# Binder lessons from an antibody Fv against ribosomal protein bS6

The target is small ribosomal subunit protein bS6 from Candidatus Coatesbacteria, possibly one domain of it. The binder is an antibody Fv, and residues are numbered straight along each chain.

Target sequence: MRDYETTVVLSPELEADRLEAKLDGLRQLFGEGVEIKDQGVQKLAYPINHHTQARYLMVFHKNEPERIADIEAKLRLDESVIRFLTCRGE

Starting design, heavy then light: VH: EVKLEESGGGLVQPGGSMKLSCAASGFTFSEYSMNWVRQSPEKGLEWVAEILDPSNNSAIYYAESVKERFTILRDDSKSSVYLQMNSLRAEDTGIYYCSRLDAVDEGLYFYYMGVWGAGTTVTVSS VL: DIQMTQSPTSLSASVGETVTITCRTSENIFGYLTWYQQKQGKSPQVLVYNVYSLEDGVPSRFSGSGSGTQYSLKINSLQPEDFGTYYCQHDKSFPLTFGGGTKLEIK

The structures are computed, and each effect is a structure prediction model's judgment of the interface, not confirmed by any experiment.

## Heavy CDR-H3 and light CDR-L1

The first mutant combines heavy Y111F, in CDR-H3, with light L96T, in CDR-L3. The model can't place the starting design on the target with any confidence, so neither old residue has contacts to describe. Once Y111F and L96T are in the sequence, predicted affinity will be lower. The new pose is just as uncertain, so the contacts can't explain the drop. Both mutations are dropped.

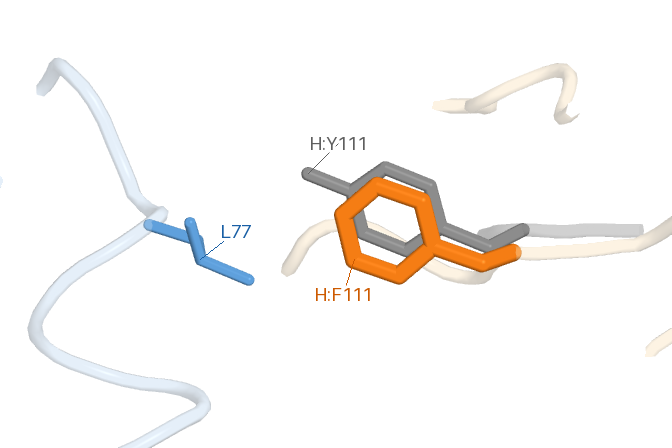
Heavy Y111F, with the old binder laid onto the new pose: old side chain gray, new one orange, target L77 blue. Dashes in these pictures mark polar contacts in a single prediction; the text counts only contacts that most of the models share.

The next mutant pairs heavy L108Y, in CDR-H3, with light Y32M, in CDR-L1. Again, the old residues have no trustworthy contacts. Judged against the best design so far, which is still the start, L108Y and Y32M are predicted to confer diminished binding to the target. No reliable pose emerges, so the cause stays open and the start is kept.

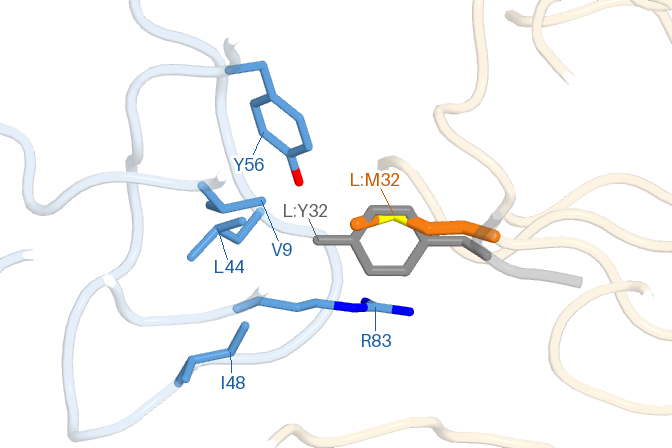
Light Y32M, drawn with target residues V9, L44, I48, Y56 and R83.

Light Y32 changes again in the third mutant, this time to valine (Y32V), alongside light S93W in CDR-L3. One mutation trades an aromatic side chain for a small greasy one; the other swaps a small polar residue for a very large aromatic. Relative to the best design so far, the pair seems, in the model, to disfavor complex formation with the target. With no dependable contacts before or after, the structure doesn't say which mutation matters. Neither is carried forward.

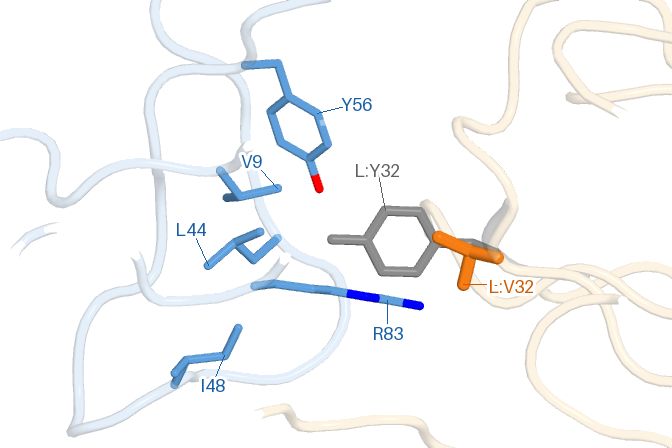
Light Y32V, drawn with target residues V9, L44, I48, Y56 and R83.

## Light CDR-L3 and the far end of CDR-H3

Two CDR-L3 mutations come next: light D91L, which replaces a negative charge with a greasy side chain, and light S93T, a small step between similar polar residues. The old contacts remain unresolved. If D91L and S93T go ahead, the best design so far is expected to be matched as a binder of the target. The pose is still uncertain, so the contacts offer no reason, and the start stays in place.

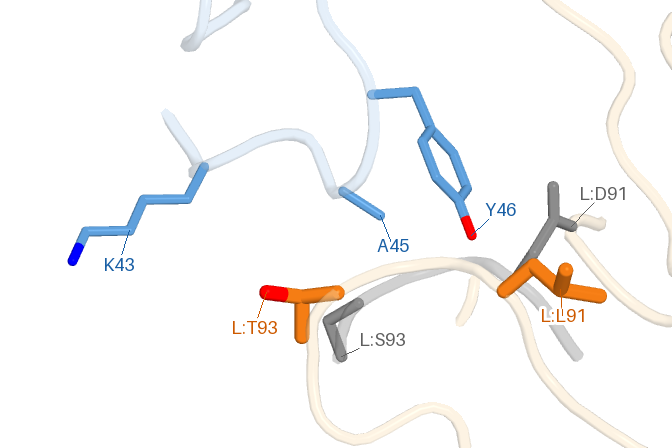
Light D91L and S93T, drawn with target residues K43, A45 and Y46.

The fifth mutant joins heavy Y109Q, in CDR-H3, to light S93E, in CDR-L3. One exchanges an aromatic for a polar amide, the other adds a negative charge; neither old residue has a contact that can be trusted. Once Y109Q and S93E are in the sequence, predicted affinity will be higher. Q109 now grazes target P47, I48, N49 and R83, while E93 makes a faint contact with A45. Those touches are too light to explain the gain or to divide the credit. Both mutations are kept, making this the best design so far.

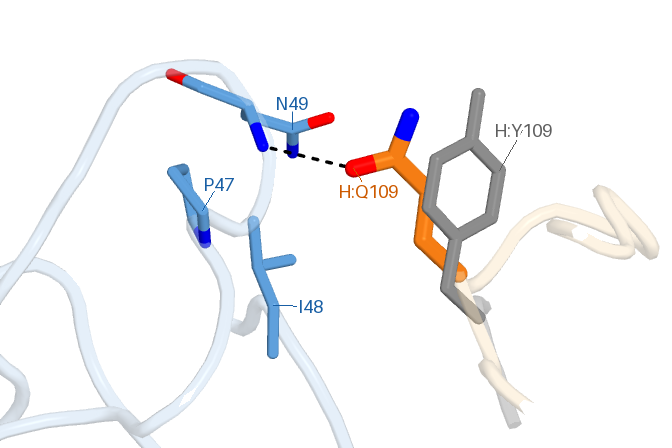
Heavy Y109Q, drawn with target residues P47, I48 and N49.

## The aromatic residues of light CDR-L1

With a pose to read, the old contacts become informative. This mutant carries heavy L101M, in CDR-H3, and light F30A, in CDR-L1. L101 rests against target Y46, while F30 covers a broad patch of T7, Q39, Q42, Y56 and M58. Judged against the best design so far, L101M and F30A are predicted to confer diminished binding to the target. M101 still meets Y46, but A30 reaches only Y56. The pose also shifts: heavy D105 gains a salt bridge with R83, while light N50 loses its hydrogen bond to that residue. A likely reason is that alanine is too small to cover phenylalanine's patch, though L101M may contribute. Both are discarded.

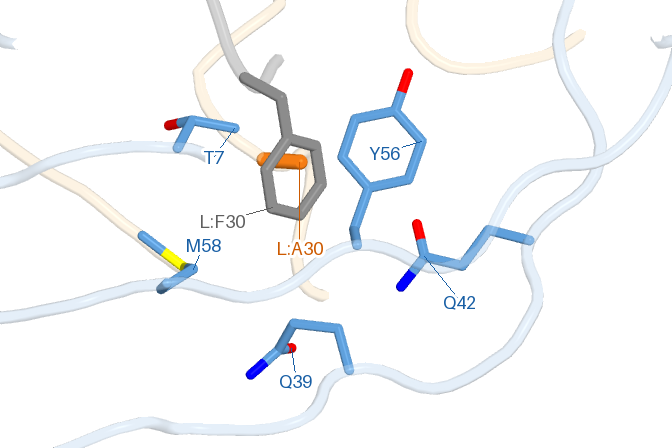
Light F30A, drawn with target residues T7, Q39, Q42, Y56 and M58.

The next mutant has light Y32I, in CDR-L1, and light E93D, in CDR-L3. Y32 hydrogen-bonds to target Y56 and lies against both Y56 and R83; E93 only brushes A45. Relative to the best design so far, the pair seems, in the model, to disfavor complex formation with the target. The prediction no longer gives a reliable position for either residue. Isoleucine has neither a ring nor a hydrogen-bonding group, which may be why it can't stand in for tyrosine. The best design so far is unchanged.

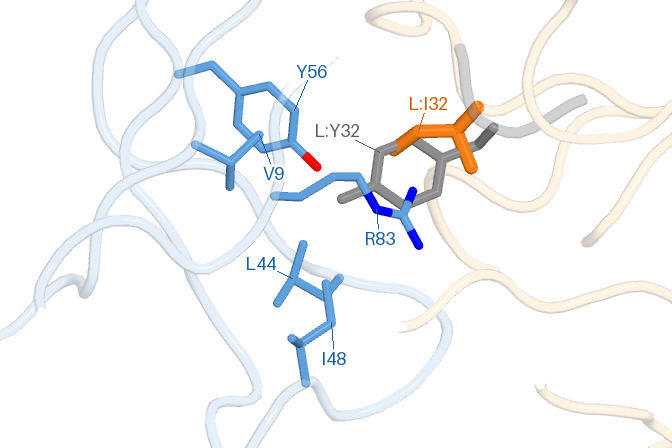
Light Y32I, drawn with target residues V9, L44, I48, Y56 and R83.

## CDR-H3 against Y46, R83 and F84

Heavy Y111F returns, now with light E93S, which restores the starting serine. Y111 leans on target Y46, and its side chain hydrogen-bonds to the backbone of P47; E93 still only brushes A45. If Y111F and E93S go ahead, the best design so far is expected to be outperformed as a binder of the target. F111 keeps Y46 and gives up the hydrogen bond, S93 touches A45 as lightly as before, and light K92 now lies against Y56. Perhaps the ring against Y46 matters more than the lost hydroxyl, but the two mutations can't be separated. Both are carried forward in the new best design so far.

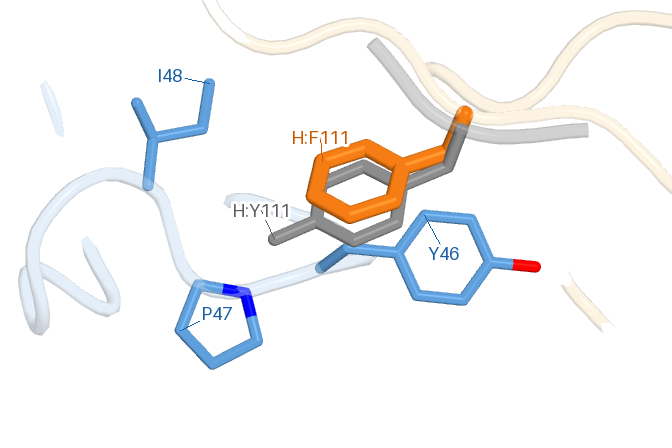
Heavy Y111F, drawn with target residues Y46, P47 and I48.

Two neighbors in CDR-H3 change next: heavy E106D and heavy L108S. The backbone of E106 hydrogen-bonds to target R76, and L108 sits against R83 and F84. Once E106D and L108S are in the sequence, predicted affinity will be far lower. Neither new residue has a position the model trusts. Serine is small and polar, so it probably can't replace leucine's greasy contact, although the share owed to E106D is unknown. Both are rejected.

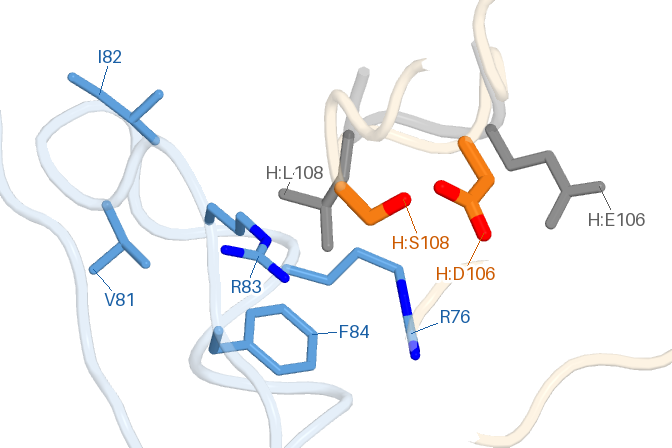
Heavy L108S and E106D, drawn with target residues R76, V81, I82, R83 and F84.

The tenth mutant has heavy F111M, in CDR-H3, and light S93E, in CDR-L3. F111 contacts target Y46, and S93 makes its slight contact with A45. Judged against the best design so far, F111M and S93E are predicted to confer diminished binding to the target. Yet M111 still meets Y46, and E93 still grazes A45, so the listed contacts don't explain the loss. Methionine's lack of an aromatic ring is one possible reason. The best design so far keeps F111 and S93.

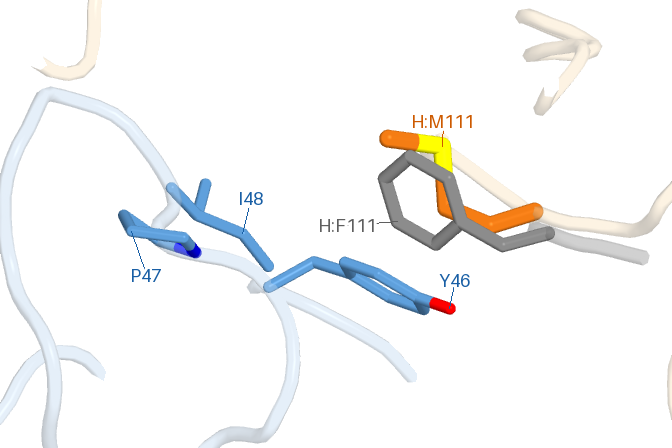
Heavy F111M, drawn with target residues Y46, P47 and I48.

## The light chain near E5 and C87

This mutant combines light G31R, in CDR-L1, with light D91N, in CDR-L3. The backbone of G31 hydrogen-bonds to target R83, and D91 rests on Y46. Relative to the best design so far, the pair seems, in the model, to favor complex formation with the target. R31 forms a salt bridge with E5 and lies along C87, while N91 stays on Y46. The pose shifts too, with heavy D105 now in a salt bridge with R83 and heavy L108 reaching T7. Arginine's positive charge suits the negative E5, a plausible part of the gain, but D91N arrived with it. Both mutations enter the best design so far.

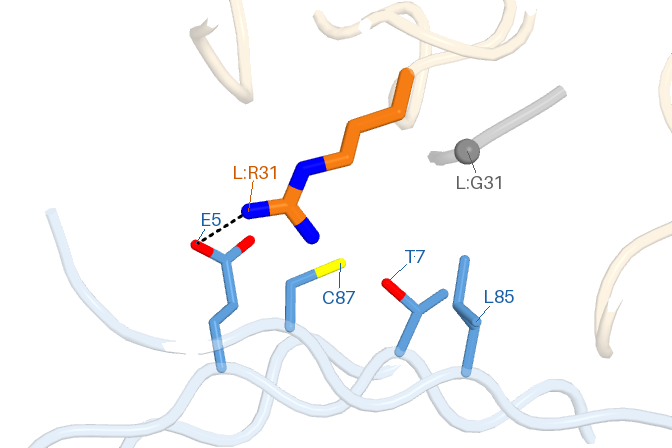
Light G31R, drawn with target residues E5, T7, L85 and C87.

## Around L85, A45 and Y46

Heavy F110Y, in CDR-H3, now meets light F94L, in CDR-L3. F110 lies against target L85, and F94 covers A45 and Y46. If F110Y and F94L go ahead, the best design so far is expected to be by far the better binder of the target. Y110 only skims L85, L94 keeps A45 but loses Y46, and the backbone hydrogen bond from heavy G107 to R83 disappears. Leucine has no aromatic ring to set against Y46, which may account for some of the loss. Neither mutation stays.

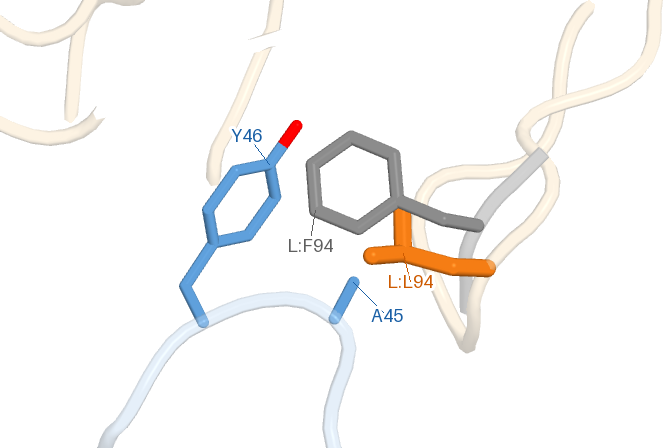
Light F94L, drawn with target residues A45 and Y46.

F94 changes again, to tyrosine (light F94Y), together with heavy L101Y in CDR-H3. L101 contacts target Y46, and F94 still covers A45 and Y46. Once L101Y and F94Y are in the sequence, predicted affinity will be far lower. The binder takes up a different pose, in which Y101 has no lasting contact and Y94 lies against K37. The bulkier tyrosine may simply not fit where L101 sat, though F94Y could be equally to blame. Both are dropped.

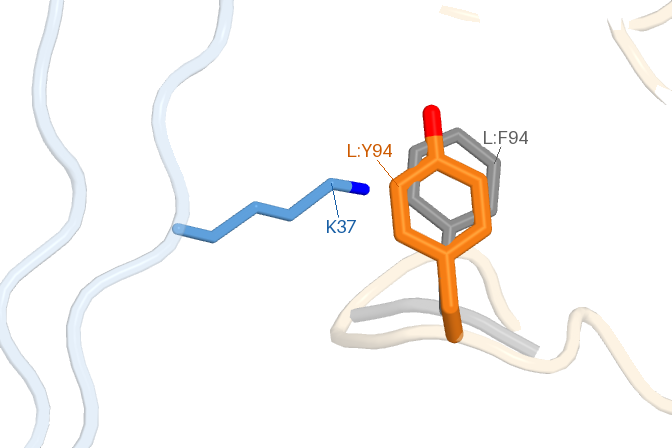
Light F94Y, with the old binder laid onto the new pose and target K37 drawn.

The next mutant makes two modest changes around target Y46: heavy L52I, in CDR-H2, and light N91A, in CDR-L3. Both old residues touch Y46. Judged against the best design so far, L52I and N91A are predicted to confer improved binding to the target. Surprisingly, the contacts get lighter: I52 only grazes Y46, and A91 brushes A45 and Y46. The listed contacts therefore don't explain the improvement. Both mutations are kept in the new best design so far.

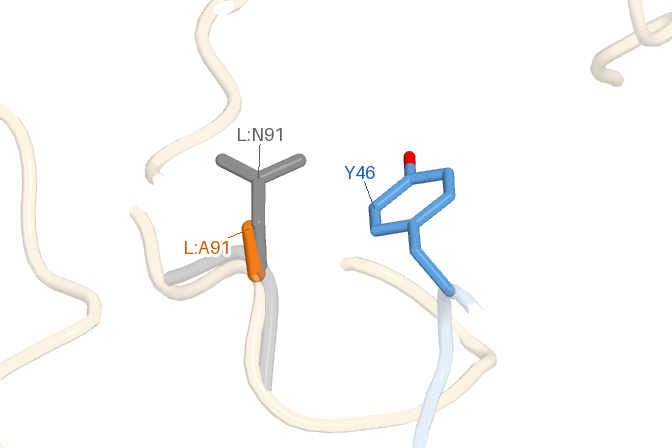
Light N91A, drawn with target residue Y46.

## CDR-H3 and CDR-L1 once more

Two CDR-H3 residues that share target Y46 change together: heavy L101F and heavy F111S. Relative to the best design so far, the pair seems, in the model, to strongly disfavor complex formation with the target. Neither new residue is placed reliably. Serine offers little greasy surface and no ring, a likely handicap beside Y46, but L101F may share the blame. Both are rejected.

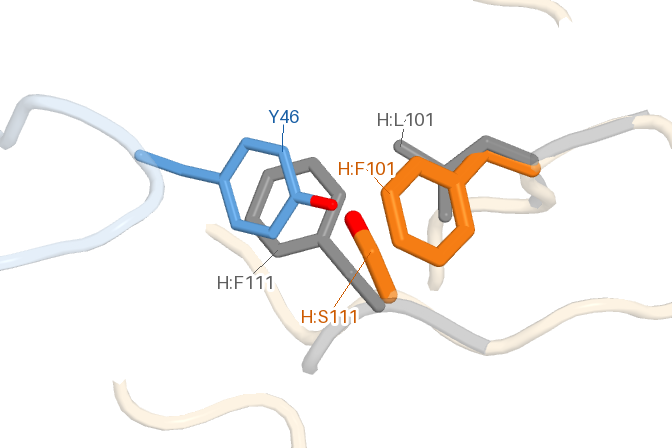
Heavy F111S and L101F, with the mutant laid onto the earlier design's pose and target Y46 drawn.

Another mutant has heavy G107P, in CDR-H3, and light F30S, in CDR-L1. The backbone of G107 hydrogen-bonds to target R83, while F30 lies over Q39, Q42, Y56 and M58. If G107P and F30S go ahead, the best design so far is expected to be by far the better binder of the target. The model trusts neither new position. Small, polar serine probably can't cover F30's patch, while rigid proline may also disturb the loop. Neither is adopted.

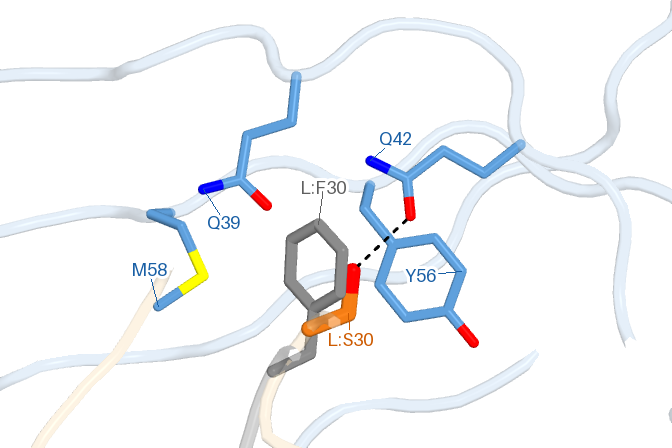
Light F30S, drawn with target residues Q39, Q42, Y56 and M58.

The overall best is the mutant that added heavy L52I and light N91A. It differs from the start by heavy L52I, Y109Q and Y111F and light G31R and D91A, and it is predicted to bind far better, with a confident pose.

Final design, heavy then light: VH: EVKLEESGGGLVQPGGSMKLSCAASGFTFSEYSMNWVRQSPEKGLEWVAEIIDPSNNSAIYYAESVKERFTILRDDSKSSVYLQMNSLRAEDTGIYYCSRLDAVDEGLQFFYMGVWGAGTTVTVSS VL: DIQMTQSPTSLSASVGETVTITCRTSENIFRYLTWYQQKQGKSPQVLVYNVYSLEDGVPSRFSGSGSGTQYSLKINSLQPEDFGTYYCQHAKSFPLTFGGGTKLEIK

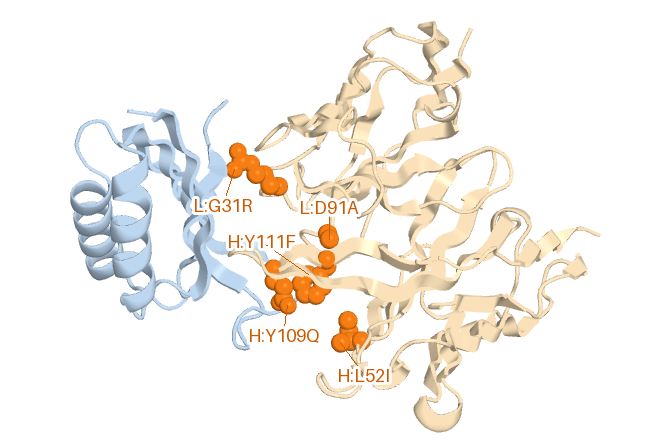
The whole final complex, with the target pale blue, the binder pale orange and the side chains that differ from the start as orange spheres.

## What this target wants from a binder

The predictions favor greasy and aromatic side chains around target Y46. Heavy L101 and F111 and light F94 all meet it, and heavy E50 adds a hydrogen bond. At 101, methionine, tyrosine and phenylalanine all accompany losses. At 111, phenylalanine does well in the later design but not in the starting one, while methionine and serine fare worse. At light 94, leucine and tyrosine both come with large losses. Every one of these mutations had a partner, so the blame is shared.

Heavy L108 and F110 supply greasy contacts near T7 and L85. Nearby, D105 and the backbone of G107 hold R83, which favors keeping a negative charge at 105 and avoiding proline at 107.

On the light chain, the predictions favor a large aromatic at 30, over Q39, Q42, Y56 and M58; alanine and serine both fare worse. They also favor tyrosine at 32, where methionine, valine and isoleucine all accompany losses. Arginine at 31 suits E5, and K92 hydrogen-bonds to Q42.

Light 91 and 93 touch the target only lightly. Small residues, alanine and serine, sit there in the final design, though neither was tested alone.